The starting design is a 67-residue helical minibinder, modelled against a type II toxin-antitoxin system MqsA family antitoxin from the Bacteroidota/Chlorobiota group.

Target sequence: MMKKFEYCFLCSGVLVGQQVTKIQTWKGELVGIIENVPAWVCNQCGERYYDAPTLEKIDVLLSKREQPKKNLIVPAYEF

Starting binder: SEEASAAIAAWVAAVDEQMEGEGRDVANVKIPPSILSLMSPSARRLIRRLRRRPGRTTIREVLPALL

The predicted pose of the binder on its target:
Amino acid sequence: MMKKFEYCFLCSGVLVGQQVTKIQTWKGELVGIIENVPAWVCNQCGERYYDAPTLEKIDVLLSKREQPKKNLIVPAYEF
Amino acid sequence: SEEASAAIAAWVAAVDEQMEGEGRDVANVKIPPSILSLMSPSARRLIRRLRRRPGRTTIREVLPALL
Repeated sequence: MMKKFEYCFLCSGVLVGQQVTKIQTWKGELVGIIENVPAWVCNQCGERYYDAPTLEKIDVLLSKREQPKKNLIVPAYEF
Repeated sequence: SEEASAAIAAWVAAVDEQMEGEGRDVANVKIPPSILSLMSPSARRLIRRLRRRPGRTTIREVLPALL
């Protein structure tokens, strides 16, 4: 059960519990996508916050002990 | 305690102000011993786990887990 937080730590806007798609990047490259991650999202600035159980689940999913449900093909463009 | 939580939050705000990009990543942030001592053992273990995989989260995004 997520502990309730009411206000954004950055801008003091209202936090709304919702599920988000978390895009994992490193050094400008996409390294993974996690769908339906529970988060608090600020309705003013869009900042996202995660609790400890959620962060632990993310670590497990990305440890390569679990198979991805799908792989996505995304276009990459040169400027 | 409220004092510990406020000190941790103030430190996170300072990191956001002083660091950019990957410098805000939980894996790259230098945590002062005075701030680390305010965290619970479970919060410290979580930080250690998160540091194993750079590019996962910023220190601000994990703030609820540290309080």

The binder's third helix lies against a target helix, and binder Arg49 and Arg53 form salt bridges with target Glu56 and Asp59. The loop after it reaches the target strand carrying Lys22 and Trp26, while the fourth helix covers the target's aromatic Phe5, Phe9, Tyr49 and Tyr50. All structures and binding outcomes here are predictions, with no measurements behind them. Each design is made from, and compared with, the best so far, called the current lead.

## Design 1

What do E22V, R60Y, L63W and P64V do together? Computed binding goes down, and the complex cannot be placed reliably. Binder Arg60 originally pairs with target Glu47, Leu63 and Pro64 rest on the aromatic patch, and Glu22 only grazes the target. Losing the charge pair or the proline's fit may matter, but the effects cannot be separated.

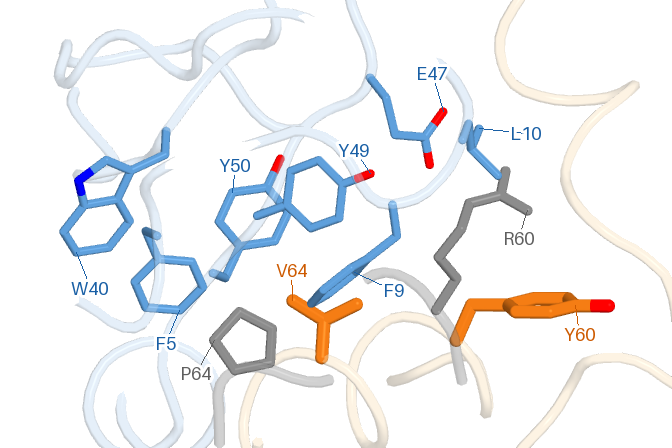
P64V and R60Y, with old side chains gray and new ones orange, beside target Phe5, Phe9, Glu47 and Tyr49 in blue. Only one of the repeated predictions is pictured each time, with dashes for its possible hydrogen bonds; the text counts only contacts that most of the models share.

## Design 2

How does E61Q fare? It brings a predicted gain and becomes the current lead. Binder Glu61 sits near another negative charge, target Glu47. Neutral glutamine hydrogen-bonds to that residue and keeps the backbone hydrogen bond with target Tyr50, probably turning repulsion into attraction.

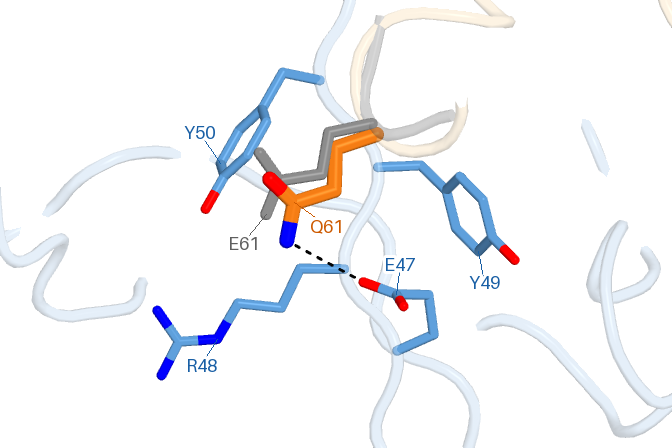
E61Q beside target Glu47 and Tyr50.

## Design 3

What follows from A65K? The design comes out far behind in the prediction. Binder Ala65 lies against target Asp51 and Ala52, whereas the lysine variant has no dependable pose. Despite the nearby acid, there may be too little room for a long side chain.

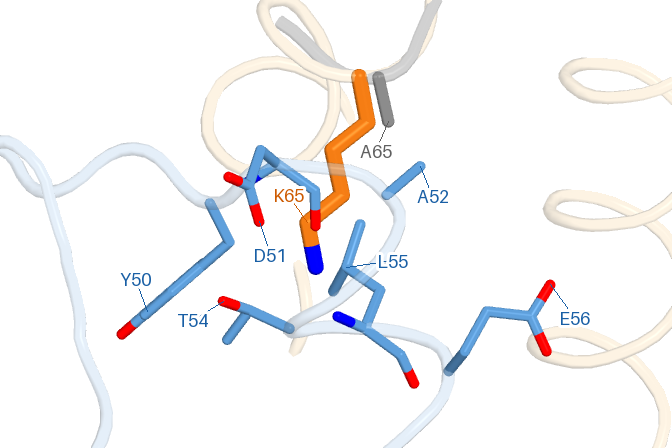
A65K overlaid on the earlier pose, near target Asp51 and Ala52.

## Design 4

Where does T57E leave the binder? It is superior by the score, and Glu57 joins Gln61 in the current lead. A hydrogen bond to target Lys22 becomes a salt bridge, a plausible source of the gain. Binder Arg53 also shifts its packing from target Ser63 to Asp59.

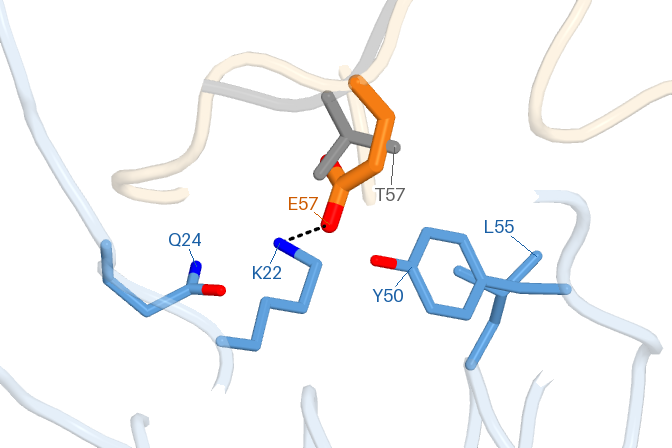
T57E near target Lys22 and Gln24.

## Design 5

What is the effect of P54M? Computed binding goes down sharply. Binder Pro54 rests against target Trp26, and with methionine the placement becomes uncertain. Proline restricts the backbone, so this version of the loop may depend on its stiffness.

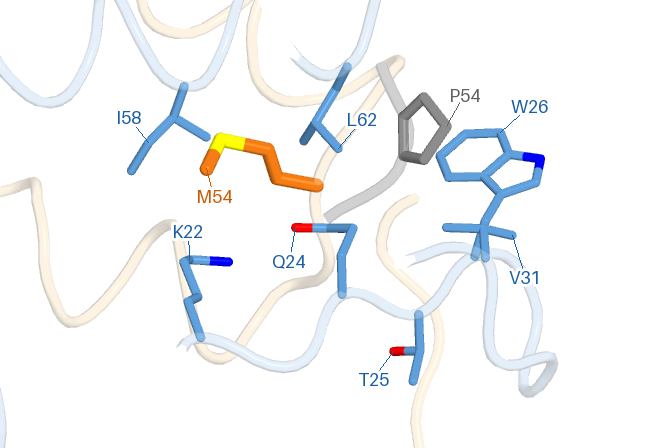
P54M among target Trp26, Ile58 and Leu62.

## Design 6

How does R56S compare? The prediction is essentially level, so Arg56 stays. In the current lead this arginine only brushes target Thr25, while serine hydrogen-bonds to it, including backbone to backbone. The added bonding brings no clear benefit here.

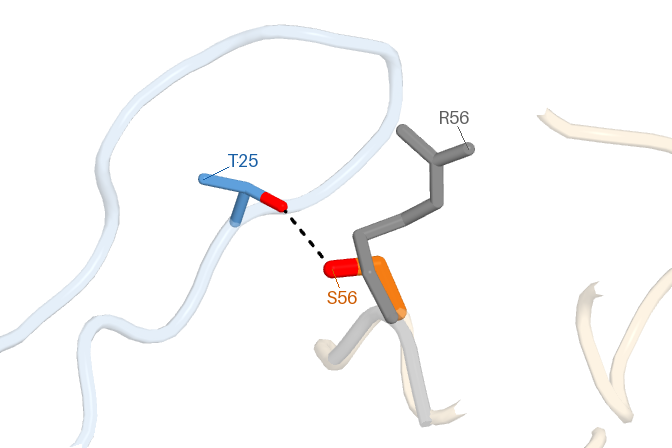
R56S beside target Thr25.

## Design 7

What happens with L63K? The result is a predicted loss. Both side chains touch target Phe9, but a branched hydrocarbon probably suits that ring better than a flexible chain with a charged tip.

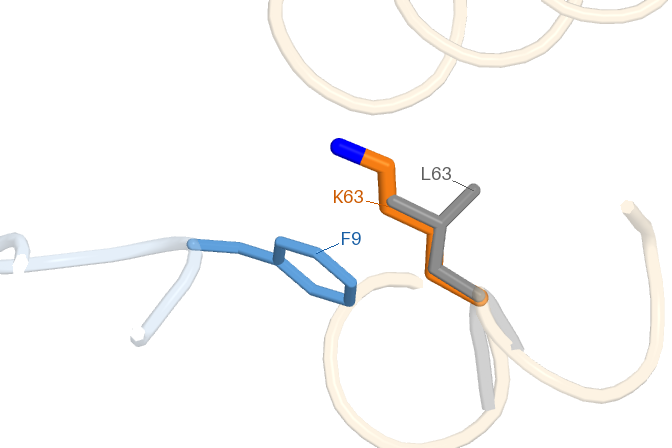
L63K beside target Phe9.

## Design 8

How does the binder respond to P64L? It is far inferior by the score. Binder Pro64 nestles among target Phe5, Phe9, Tyr49 and Tyr50, and no trustworthy arrangement emerges with leucine. Since leucine is also nonpolar, proline's compact shape or backbone geometry seems to matter.

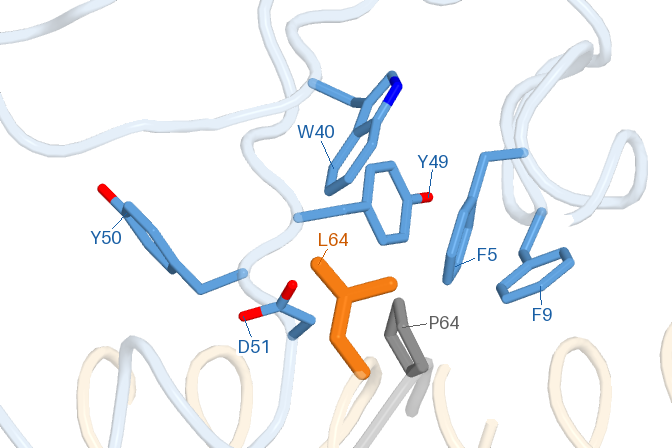
P64L among target Phe5, Phe9, Tyr49 and Tyr50.

## Design 9

What does R53H do? It comes out behind in the prediction. Binder Arg53 forms a salt bridge with target Asp59 and leans on Leu62, whereas histidine merely skims target Trp26 and Asp59. Being shorter and mostly uncharged, it probably cannot fill either role.

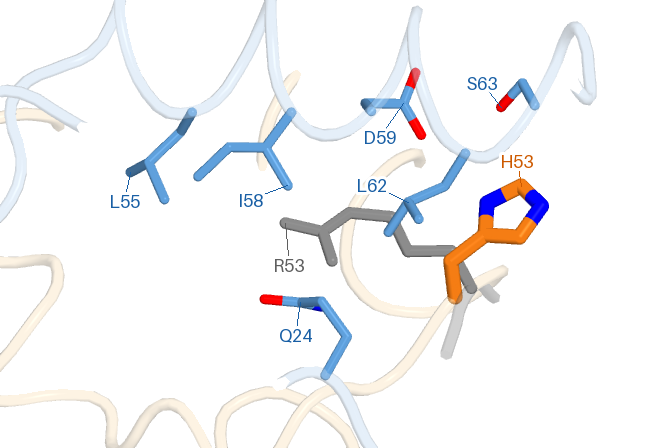
R53H near target Asp59 and Leu62.

## Design 10

What comes of L50W? A large predicted loss follows. Tryptophan touches target Leu55 as leucine does, but binder Leu46 shifts from target Leu55 to Glu56, and binder Arg53 loses target Leu62. The bulky ring appears to disturb its neighbors' packing.

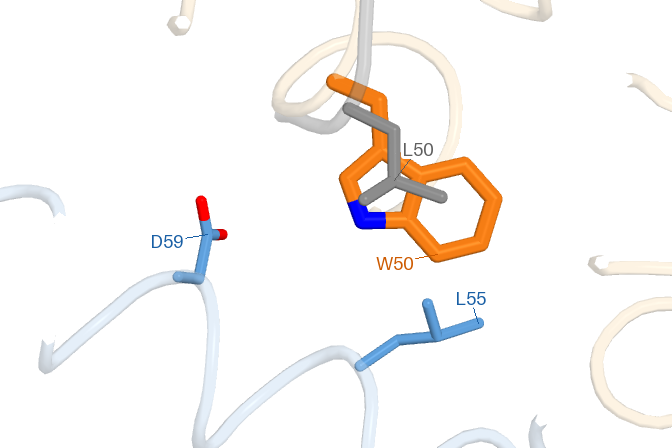
L50W near target Leu55 and Asp59.

## Design 11

How does R49Q turn out? Computed binding drops steeply. In the current lead, binder Arg49 bridges to target Glu56 and Asp59, while the glutamine variant cannot be positioned with confidence. Positive charge likely helps hold this lead against the acidic helix.

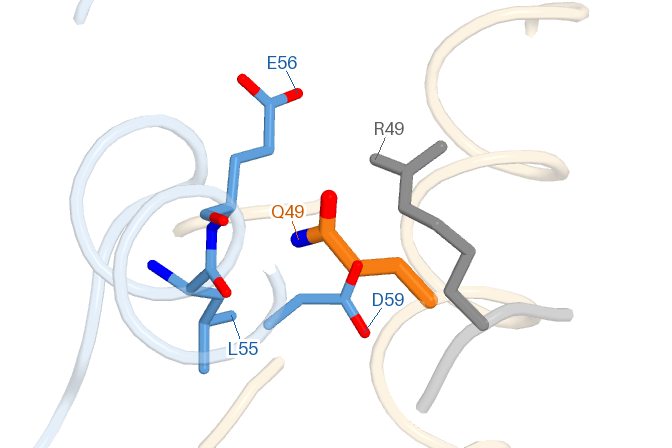
R49Q overlaid on the earlier pose, near target Glu56 and Asp59.

## Design 12

Where does R53M stand? It falls far behind in the prediction. Methionine still touches target Asp59 but forms no salt bridge and no longer meets Leu62. Binder Gln61 also loses its packing against target Tyr50. As with histidine, the missing charge is a likely cause.

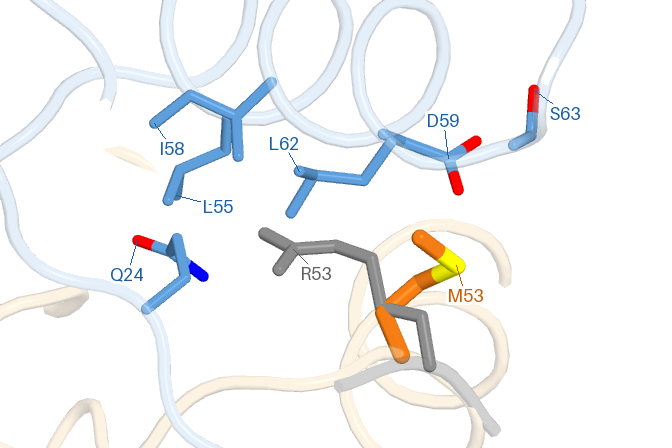
R53M near target Asp59 and Leu62.

## Design 13

What results from combining R48D, P54M, R56S and E57T? The design shows a large predicted gain and becomes the current lead, with all four carried forward. Where binder Pro54 touches target Trp26, Met54 instead lies against Ile58, Asp59 and Leu62, and binder Ala27 takes over at Trp26. Binder Ser56 hydrogen-bonds to target Thr25 and, through its backbone, to Lys22, which the restored Thr57 also bonds to. The backbone of binder Gly55 switches from target Thr25 to Gln24.

Binder position 48 has no lasting target contact before or after, and positions 49 and 57 give up their salt bridges. Alone, P54M is a large predicted loss and R56S is neutral, while Thr57 earlier trails Glu57. The substitutions therefore seem to cooperate in reseating the loop, and none can take the credit singly.

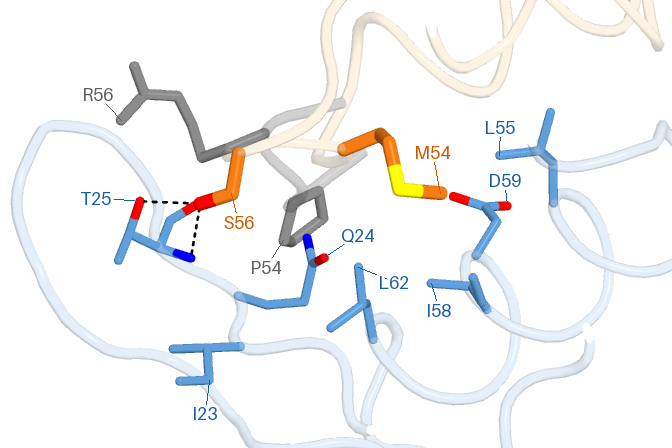
P54M and R56S, with the old binder overlaid on the new pose, near target Thr25, Ile58 and Leu62.

## Design 14

How do R49N, S56T, R60I and Q61S fare as a set? They are far inferior by the score, and the binding mode is unresolved. Binder Arg49 hardly reaches the target in the current lead, but Ser56 bonds to target Thr25, and Arg60 and Gln61 both engage target Glu47. Disrupting this polar network may explain the loss.

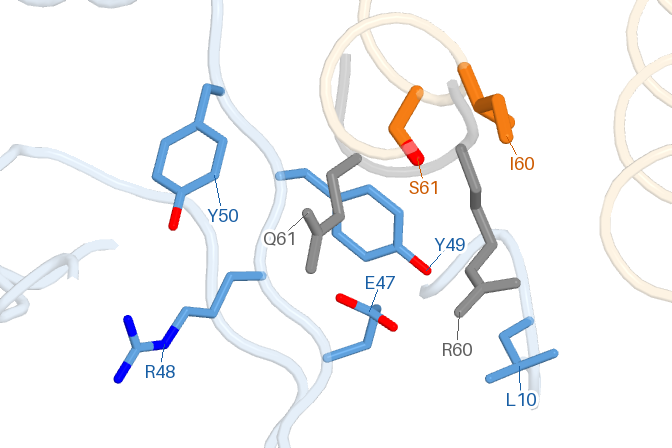
Q61S and R60I overlaid on the earlier pose, near target Glu47, Tyr49 and Tyr50.

## Design 15

What does L63A change? Computed binding goes down. Alanine still meets target Phe9, which binder Arg60 now touches too, while binder Ala65 loses target Asp51. The small methyl group probably covers the ring less well than leucine.

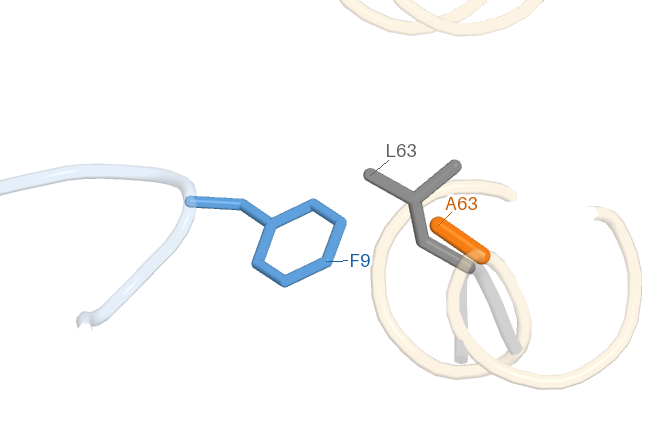
L63A beside target Phe9.

## Design 16

What is the joint effect of L50K, R51A, Q61M and L67D? It is a large predicted loss, with no reliable model of the complex. Charges replace the binder leucines that touch target Leu55 and Phe9, and methionine cannot reproduce glutamine's hydrogen bond to target Glu47. Binder Arg51 only grazes target Trp26. Any of these substitutions could contribute.

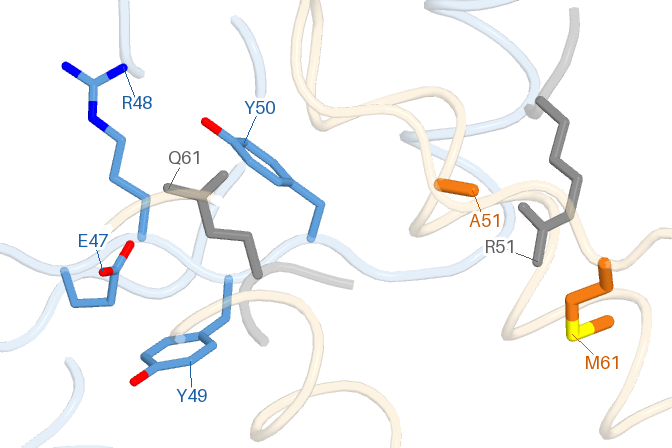
Q61M and R51A overlaid on the earlier pose, with target Glu47 and Tyr50.

## Design 17

Where do L50M, R53L, T57W and A65I leave the design? It comes out far behind in the prediction, its placement uncertain. The substitutions remove the side chains that bond to target Asp59 and Lys22, alter one on Leu55, and add bulk beside Ala52. Earlier losses at binder positions 53 and 65 make those plausible causes, though neither is isolated here.

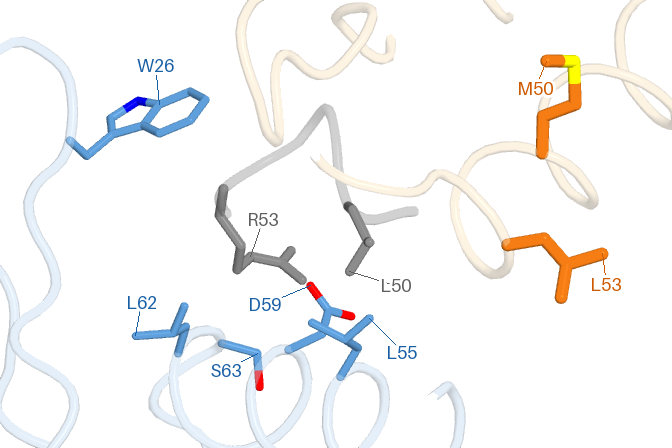
R53L and L50M overlaid on the earlier pose, near target Leu55, Asp59 and Leu62.

## What this target wants

The best overall is Design 13, far ahead of the start in the prediction and with a confidently modelled interface. It carries R48D, P54M, R56S and E61Q, with position 57 back to threonine.

Final binder: SEEASAAIAAWVAAVDEQMEGEGRDVANVKIPPSILSLMSPSARRLIDRLRRRMGSTTIRQVLPALL

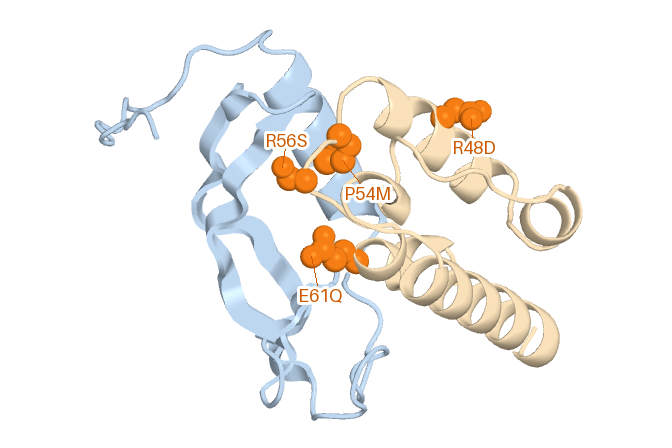
The final complex, with the target pale blue, the binder pale orange and side chains that differ from the start as orange spheres.

The predictions favor well-fitted nonpolar side chains on the binder: Leu63, Pro64 and Leu67 at the aromatic patch, small Ala65 beside target Ala52, and Leu46, Leu50 and Val62 around target Leu55. Among polar contacts, they favor positive Arg53 opposite target Asp59 and neutral Gln61 beside target Glu47, which also pairs with binder Arg60. Support for Leu46 and Val62 comes only from contacts, and Arg60 and Leu67 are changed only in combinations.

In the binder's loop, the predictions favor hydrophobic Met54 with small, hydrogen-bonding Ser56 and Thr57, adopted as a set alongside Asp48. They disfavor added bulk at 50, 64 or 65, lysine or alanine at 63, an acid at 61, and loss of charge at 53 or, at least with the earlier loop, at 49.